Designing a minibinder for a Paenibacillus larvae glycosyltransferase

The target is a glycosyltransferase family 2 protein from Paenibacillus larvae.

Target sequence: MEHPLVSVVIPAYNRPHTLKIAIDSVLEQTYPNIEIIICDDSSNNEVQQMLEAAYLQSYPQIKYHKNEKNLFLENWHKCFGLASGEYINYLMDDDVFHKEKISKMLYFLTK

Starting binder: SNKIILMDFSFEVDGETVNFLVAIDVEGNDATVKVYRVDDDLDSELVDTEVIENIPFDEETGTMTILFEFEDEDGDIYIFLLFLRKN

Folding the sequences together gives this model.
Amino acid sequence: MEHPLVSVVIPAYNRPHTLKIAIDSVLEQTYPNIEIIICDDSSNNEVQQMLEAAYLQSYPQIKYHKNEKNLFLENWHKCFGLASGEYINYLMDDDVFHKEKISKMLYFLTK
Amino acid sequence: SNKIILMDFSFEVDGETVNFLVAIDVEGNDATVKVYRVDDDLDSELVDTEVIENIPFDEETGTMTILFEFEDEDGDIYIFLLFLRKN
Repeated sequence: MEHPLVSVVIPAYNRPHTLKIAIDSVLEQTYPNIEIIICDDSSNNEVQQMLEAAYLQSYPQIKYHKNEKNLFLENWHKCFGLASGEYINYLMDDDVFHKEKISKMLYFLTK
Repeated sequence: SNKIILMDFSFEVDGETVNFLVAIDVEGNDATVKVYRVDDDLDSELVDTEVIENIPFDEETGTMTILFEFEDEDGDIYIFLLFLRKN
């Protein structure tokens, strides 16, 4: 398979502003076949409101799930369980990927 | 088909950032773990391969825990803790 699916998994907790930056870094990747899985463990609706306003209607590759209560470590397992990709890469909700990160990573993993 | 789990790690050594990519291929209760050192140009070099058999499974969480270390040529030791879920 020329471009296997990569799932980028983002456990989110109360950081809508840095999460937006993290998501944008994944949308800007040179690698074409990506899904984004966001599992929201936040104590309020600020992350949900940001995603509904800016992402969920426009980017079908973004899949969003909000927990009704804080799951902590279980949220990470939930995120992993929702991923469909052959490769599953975690991204923290306060971190970013360089534009070529996934393309270069897959090149070295598969050469 | 097996899924490959990818985790990024950063460490501070003598004021410099050292980056690793860890790729984990889980089959049953066994795992093959490959450790890549990633430089500033995002080029990766395989520096370690661990084959870990019969990893204990936590029935309550559905997870396995792996703890291993890597020592580089300069004698620096990096410790990796991984939580893996069975398919």

Every structure and binding effect here, however believable, is computed rather than measured.

1. Problem: The first candidate changes the binder's Asn2 to Tyr and Tyr36 to Val. Asn2, in a loop, grazes target Glu86, while Tyr36, in the third strand, rests on target Leu109. Does the binding of the parent, the best design so far, survive intact? Solution: No, it is predicted to weaken. Val36 meets target Phe108 instead, and despite new contacts elsewhere, binder Leu6 loses its backbone hydrogen bond to target Tyr90. Shrinking the ring may unsettle the packing, though either substitution could be responsible.

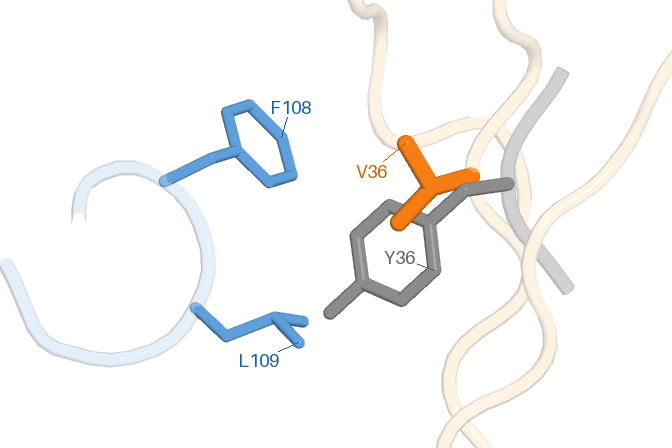
Tyr36 to Val beside target Phe108 and Leu109, with the old side chain gray, the new one orange and target residues blue. Here and below, any dashes link polar atoms that lie close in one sampled model; the description keeps to bonds found in a majority of the models.

2. Problem: Binder Ile4, in the first strand, pairs its backbone with target Glu86 and Ile88 and leans on Tyr87. Binder Ser44 touches target Phe108. With Ile4 to Lys and Ser44 to Val, does the candidate lose affinity? Solution: Yes, some predicted affinity is lost. Both new residues keep the old partners, so the contacts do not explain the decline.

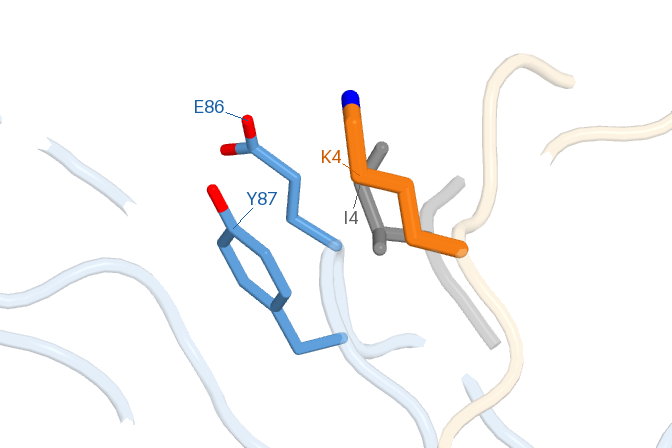
Ile4 to Lys, with target Glu86 and Tyr87.

3. Problem: Binder Ile5 packs against target Phe80 and Tyr90. Is it correct to say that Ile5 to Leu outperforms the parent? Solution: Incorrect; modelled performance is on par, and the parent stays. Leu5 keeps both aromatic neighbours and also reaches target Ile88, while binder Leu6 loses its backbone bond to Tyr90. These similar hydrocarbons seem to fill the space about equally well.

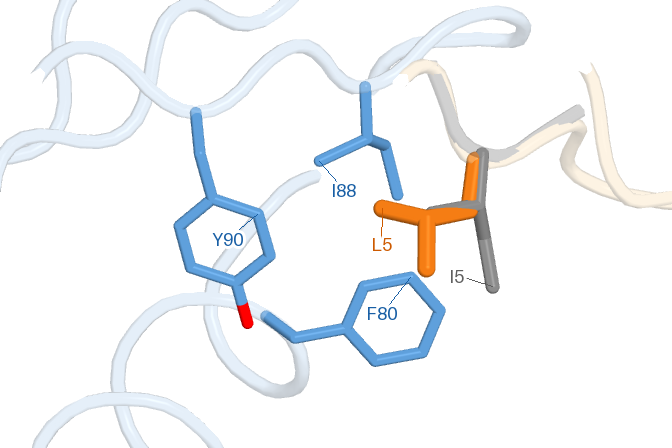
Ile5 to Leu among target Phe80, Ile88 and Tyr90.

4. Problem: Binder Lys3 hydrogen-bonds to the backbone of target Ala83 and touches Ile88. Binder Leu42, in the fourth strand, lies against target His98, Glu100 and Lys104. If the binder carried Lys3 to Arg and Leu42 to Ile, would binding get stronger? Solution: No, it is expected to weaken greatly, and no reliable complex emerges. Both substitutions look conservative, but isoleucine branches closer to the backbone and may fit poorly. This pair alone cannot settle the blame.

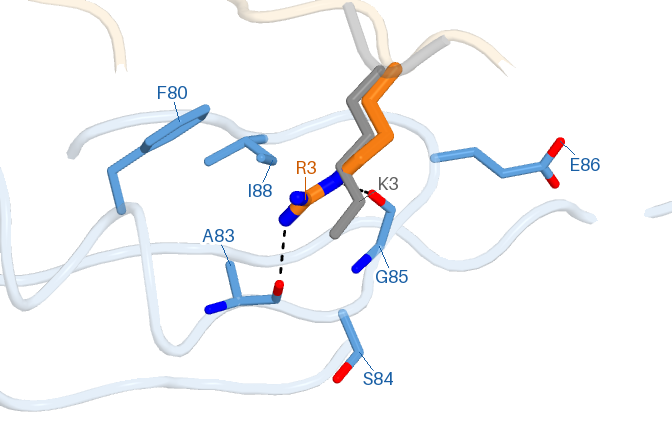
Lys3 to Arg near target Phe80, Ala83 and Ile88.

5. Problem: Binder Asp8 hydrogen-bonds to target Asn89 and forms a salt bridge with Lys101. Binder Arg85, in the sixth strand, lies on target His77. Characterise the outcome of Asp8 to Leu with Arg85 to Leu. Solution: Predicted binding is severely impaired, with no trustworthy placement on the target. Leucine can make neither of the polar links of Asp8, a plausible cause, although the effect at position 85 is not separated out.

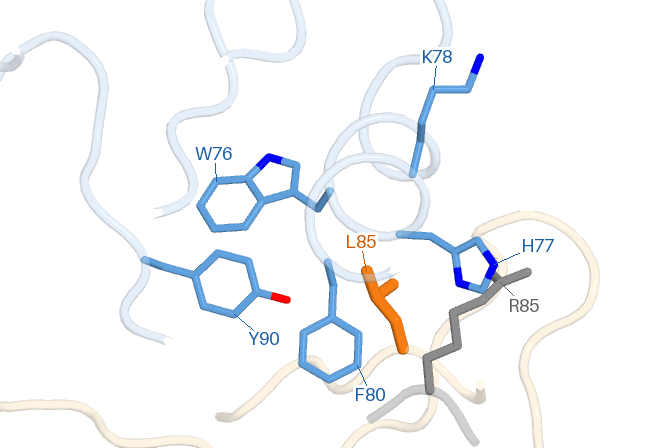
Arg85 to Leu near target Trp76, His77 and Phe80.

6. Problem: Return to binder Lys3, with its hydrogen bond to the backbone of target Ala83 and its contact with Ile88. Does binding survive Lys3 to Asp intact? Solution: No, the computed binding weakens. Asp3 still touches Ile88, but the hydrogen bond is gone. A backbone carbonyl needs a donor, and a short, negative carboxylate presumably cannot stand in for a long side chain with a positive tip.

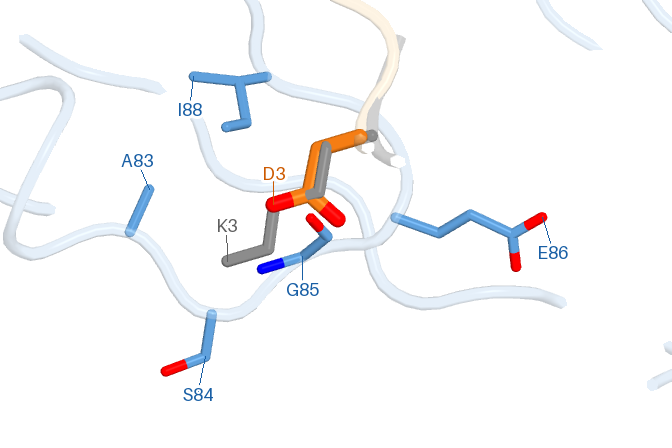
Lys3 to Asp beside target Ala83, Glu86 and Ile88.

7. Problem: Binder Asp8 links to target Asn89 and Lys101, and binder Leu21, in the second strand, covers the helical target residues Met105 and Leu109. Does Asp8 to Glu with Leu21 to Ile cost affinity? Solution: Yes, the predicted loss is large, and the binder's position becomes uncertain. Charge and hydrophobicity are both conserved, which points to geometry: glutamate may overshoot its partners, isoleucine may pack badly, or both.

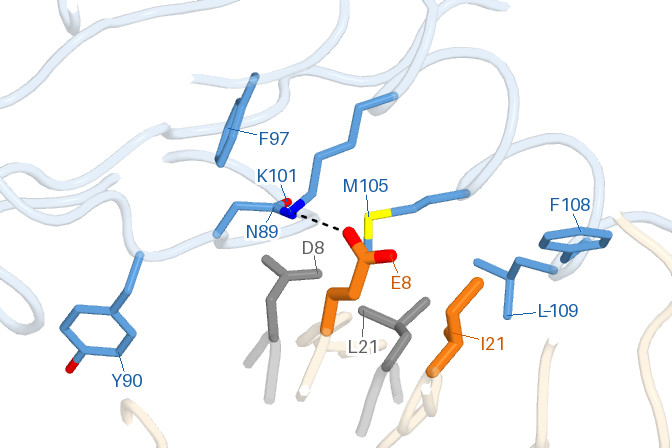
Asp8 to Glu and Leu21 to Ile, with target Asn89, Lys101, Met105 and Leu109.

8. Problem: Binder Leu6 makes backbone hydrogen bonds with target Ile88, Asn89 and Tyr90, and nestles among Tyr87, Asn89, Met105 and Leu109. Is it correct to say that Leu6 to Met outperforms the parent? Solution: Incorrect; it is predicted to underperform. Met6 retains all these partners and adds packing with Ile88, so lost contacts are not the explanation. Perhaps flexible methionine fills this hollow less snugly than branched leucine.

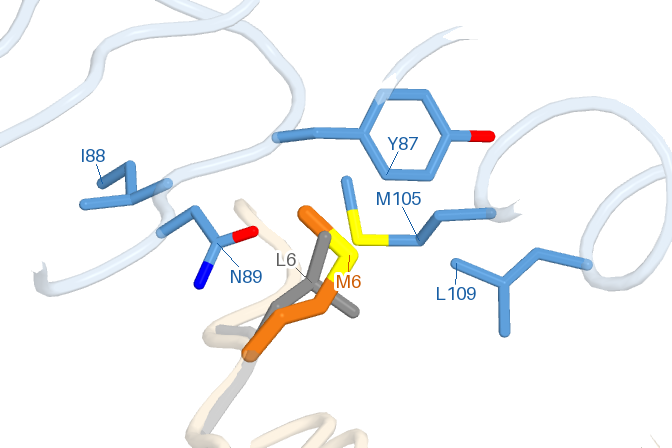
Leu6 to Met among target Tyr87, Ile88, Asn89, Met105 and Leu109.

9. Problem: Binder Leu42 sits against target His98, Glu100 and Lys104, all polar residues. If the binder carried Leu42 to His, would binding get stronger? Solution: No, modelled binding would weaken sharply, leaving no dependable arrangement of the complex. Even charged side chains have hydrocarbon stems, and leucine probably fits against these in a way a flat, polar ring cannot. Since isoleucine also appeared in a poor candidate, shape may matter alongside hydrophobicity.

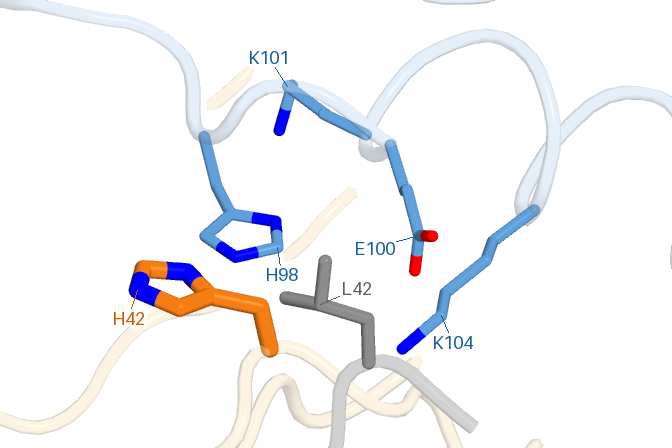
Leu42 to His near target His98, Glu100 and Lys104.

10. Problem: Binder Asp8 engages target Asn89 and Lys101, while binder Ser44 abuts target Phe108. Characterise the outcome of Asp8 to Gln with Ser44 to Leu. Solution: Binding is predicted to be heavily impaired, and no convincing complex forms. Glutamine is longer and uncharged, so it cannot keep the salt bridge, and leucine may crowd Phe108. Every replacement of Asp8 has come with a steep decline, suggesting a need for a short acid, though each had a companion substitution.

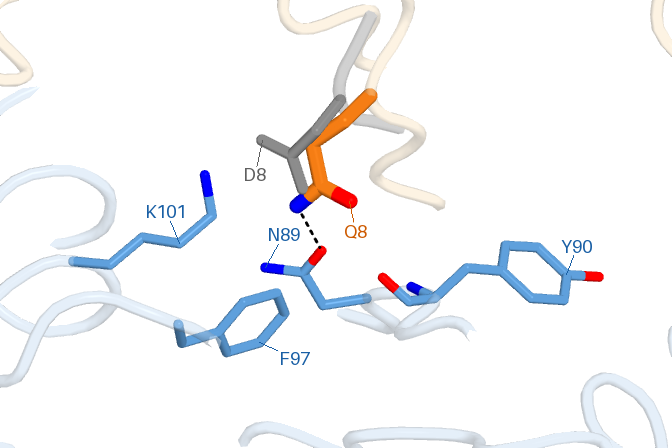
Asp8 to Gln near target Asn89, Phe97 and Lys101.

11. Problem: Binder Arg85 rests against His77 on a target helix. Does binding survive Arg85 to Thr intact? Solution: Yes, and it is predicted to improve, so this candidate becomes the parent. Thr85 keeps His77 and gains target Phe80, which binder Lys3 now touches too. A compact residue that favors strands probably lets the binder settle closer to this aromatic surface. The earlier Leu85 says little on the point, because that candidate also lacked Asp8.

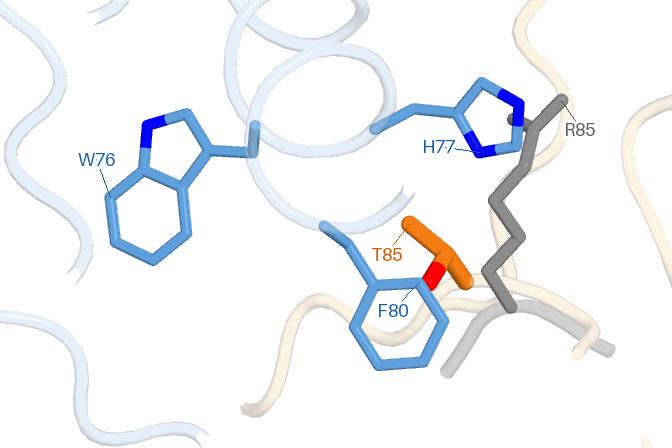
Arg85 to Thr beside target Trp76, His77 and Phe80.

12. Problem: In the parent, now carrying Thr85, Ile4 pairs with target Glu86 and Ile88 and touches Tyr87, while Leu42 meets target His98, Glu100 and Lys104. Does Ile4 to Lys with Leu42 to Asp lose affinity? Solution: Yes, computed affinity falls steeply, and the binder finds no credible position. Lys4 previously accompanied a milder decline, so suspicion falls on Asp42, which removes hydrophobic bulk and brings negative charge near Glu100. The two effects remain entangled, however.

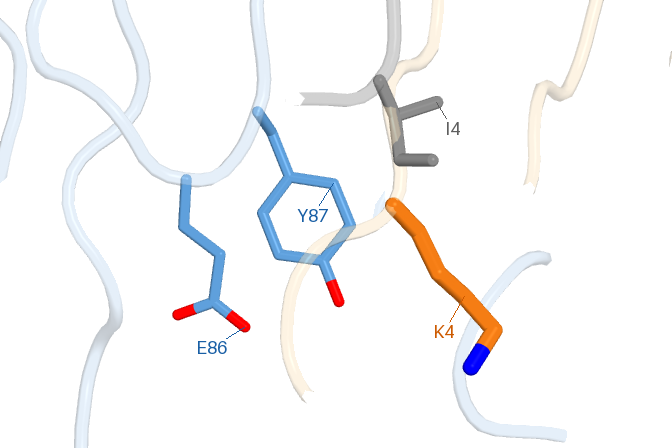
Ile4 to Lys, shown with target Glu86 and Tyr87.

13. Problem: Binder Ile4 lies against the ring of target Tyr87 while its backbone bonds to Glu86 and Ile88. Is it correct to say that Ile4 to Phe outperforms the parent? Solution: Incorrect; it underperforms by a wide predicted margin. Phe4 keeps the same partners, and binder Lys3 loses target Phe80 while binder Asn87 gains it. Such shifts hardly explain so large a drop. Possibly the strand prefers a compact, beta-branched residue, which neither phenylalanine nor lysine provides.

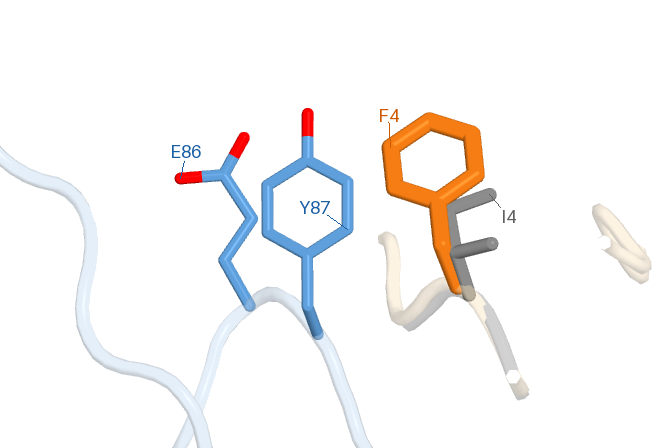
Ile4 to Phe next to target Glu86 and Tyr87.

14. Problem: Binder Leu6 bonds to the target's strand and packs among Tyr87, Asn89, Met105 and Leu109. Binder Ala23 just brushes target Leu109. If the binder carried Leu6 to Arg and Ala23 to Val, would binding get stronger? Solution: No, it is expected to weaken drastically, and the complex cannot be placed with confidence. Arginine would push a long, charged group into a mostly hydrophobic site where even methionine does worse. That is the likelier cause, though Val23 may contribute.

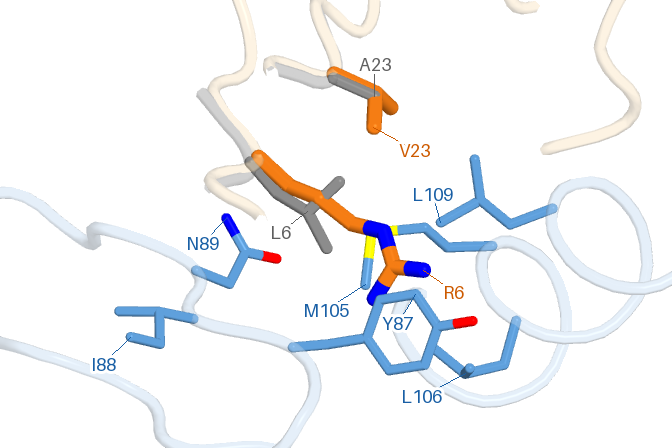
Leu6 to Arg and Ala23 to Val, laid onto the parent's pose near target Tyr87, Met105 and Leu109.

15. Problem: Binder Asp41, in a loop, hydrogen-bonds through its backbone to target Lys104. Binder Phe83, in the sixth strand, contacts target Leu73. Characterise the outcome of Asp41 to Glu with Phe83 to Lys. Solution: Modelled binding is greatly impaired. Glu41 preserves the backbone bond, whereas Lys83 leaves Leu73 to pack against target His77 and make a backbone hydrogen bond to it. Losing the aromatic ring is the more probable cost, although it is not tested alone.

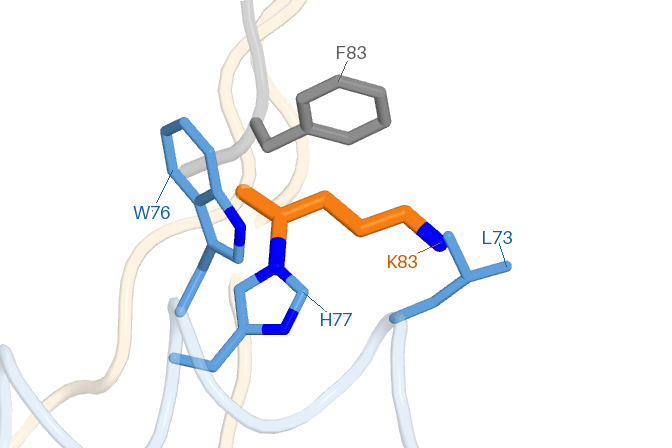
Phe83 to Lys near target Leu73, Trp76 and His77.

16. Problem: Binder Met7 lies on target Tyr90, and the backbone of binder Gly62, in a loop, hydrogen-bonds to target His77. Does binding survive Met7 to Val with Gly62 to Glu intact? Solution: No, it weakens in the prediction. Val7 only skims target Asn89 and Tyr90, and Glu62 has no lasting contact. Binder Phe83 also loses target Leu73, while Lys3 and Thr85 lose target Phe80. Valine's shorter reach or the loss of glycine's flexibility could each loosen this side.

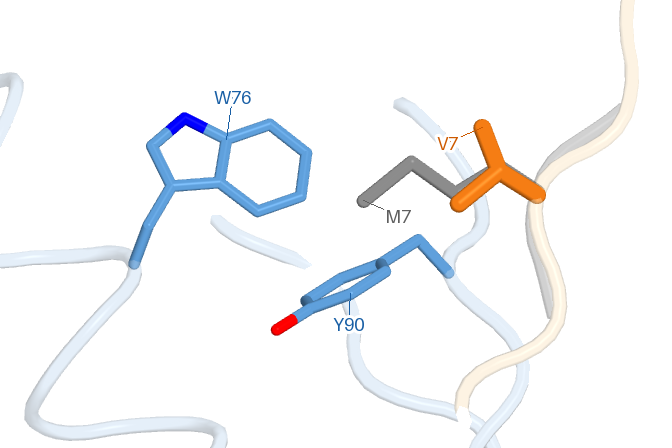
Met7 to Val beside target Trp76 and Tyr90.

17. Problem: Binder Lys3 touches target Phe80 and Ile88 and hydrogen-bonds to the backbone of Ala83. Binder Ile79, in the sixth strand, has no persistent target contact. Does Lys3 to Arg with Ile79 to Thr lose affinity? Solution: No, it gains predicted affinity and becomes the parent. Arg3 keeps the same partners and Thr79 stays off the interface, so the contacts neither explain the gain nor assign credit. Arginine remains a long, positive donor, and its acceptance here suggests that Ile42 caused the decline in candidate 4.

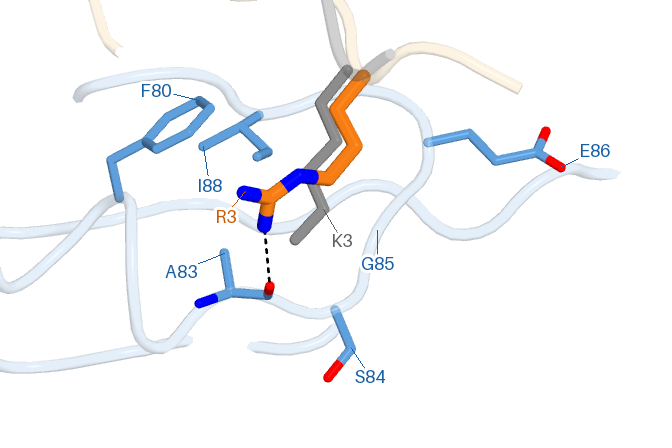
Lys3 to Arg with target Phe80, Ala83 and Ile88.

The best design overall carries Lys3 to Arg, Ile79 to Thr and Arg85 to Thr. It is predicted to bind far better than the start, with a confidently modelled interface.

Final binder: SNRIILMDFSFEVDGETVNFLVAIDVEGNDATVKVYRVDDDLDSELVDTEVIENIPFDEETGTMTILFEFEDEDGDIYTFLLFLTKN

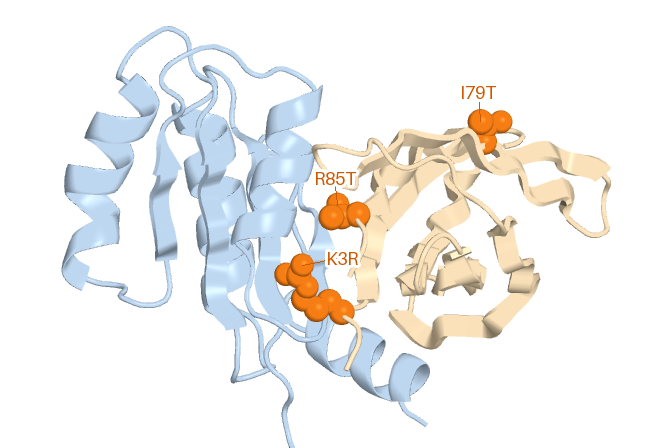
The final complex, with the target pale blue, the binder pale orange and the side chains that differ from the start as orange spheres.

What does this target want? The predictions favor a binder strand paired backbone to backbone with target Glu86 through Tyr90. Along it, they favor isoleucine at position 4, isoleucine or leucine at 5, and leucine at 6, which joins binder Leu21 against target Met105 and Leu109. A long, positive donor at 3 suits the backbone of target Ala83. Paired substitutions suggest, less firmly, keeping Met7 on target Tyr90 and Asp8 by target Asn89 and Lys101.

On one flank, the predictions favor binder Leu42 against target His98, Glu100 and Lys104. On the other, they favor compact Thr85 against target Phe80 and probably aromatic Phe83, which in the final design meets target Leu73, Trp76, His77 and Tyr90.

They disfavor an acid at 3, phenylalanine at 4, methionine or probably a charge at 6, and polar residues at 42. Above all, they caution against assuming that a similar side chain, or an extra contact, will serve this target as well as the original fit.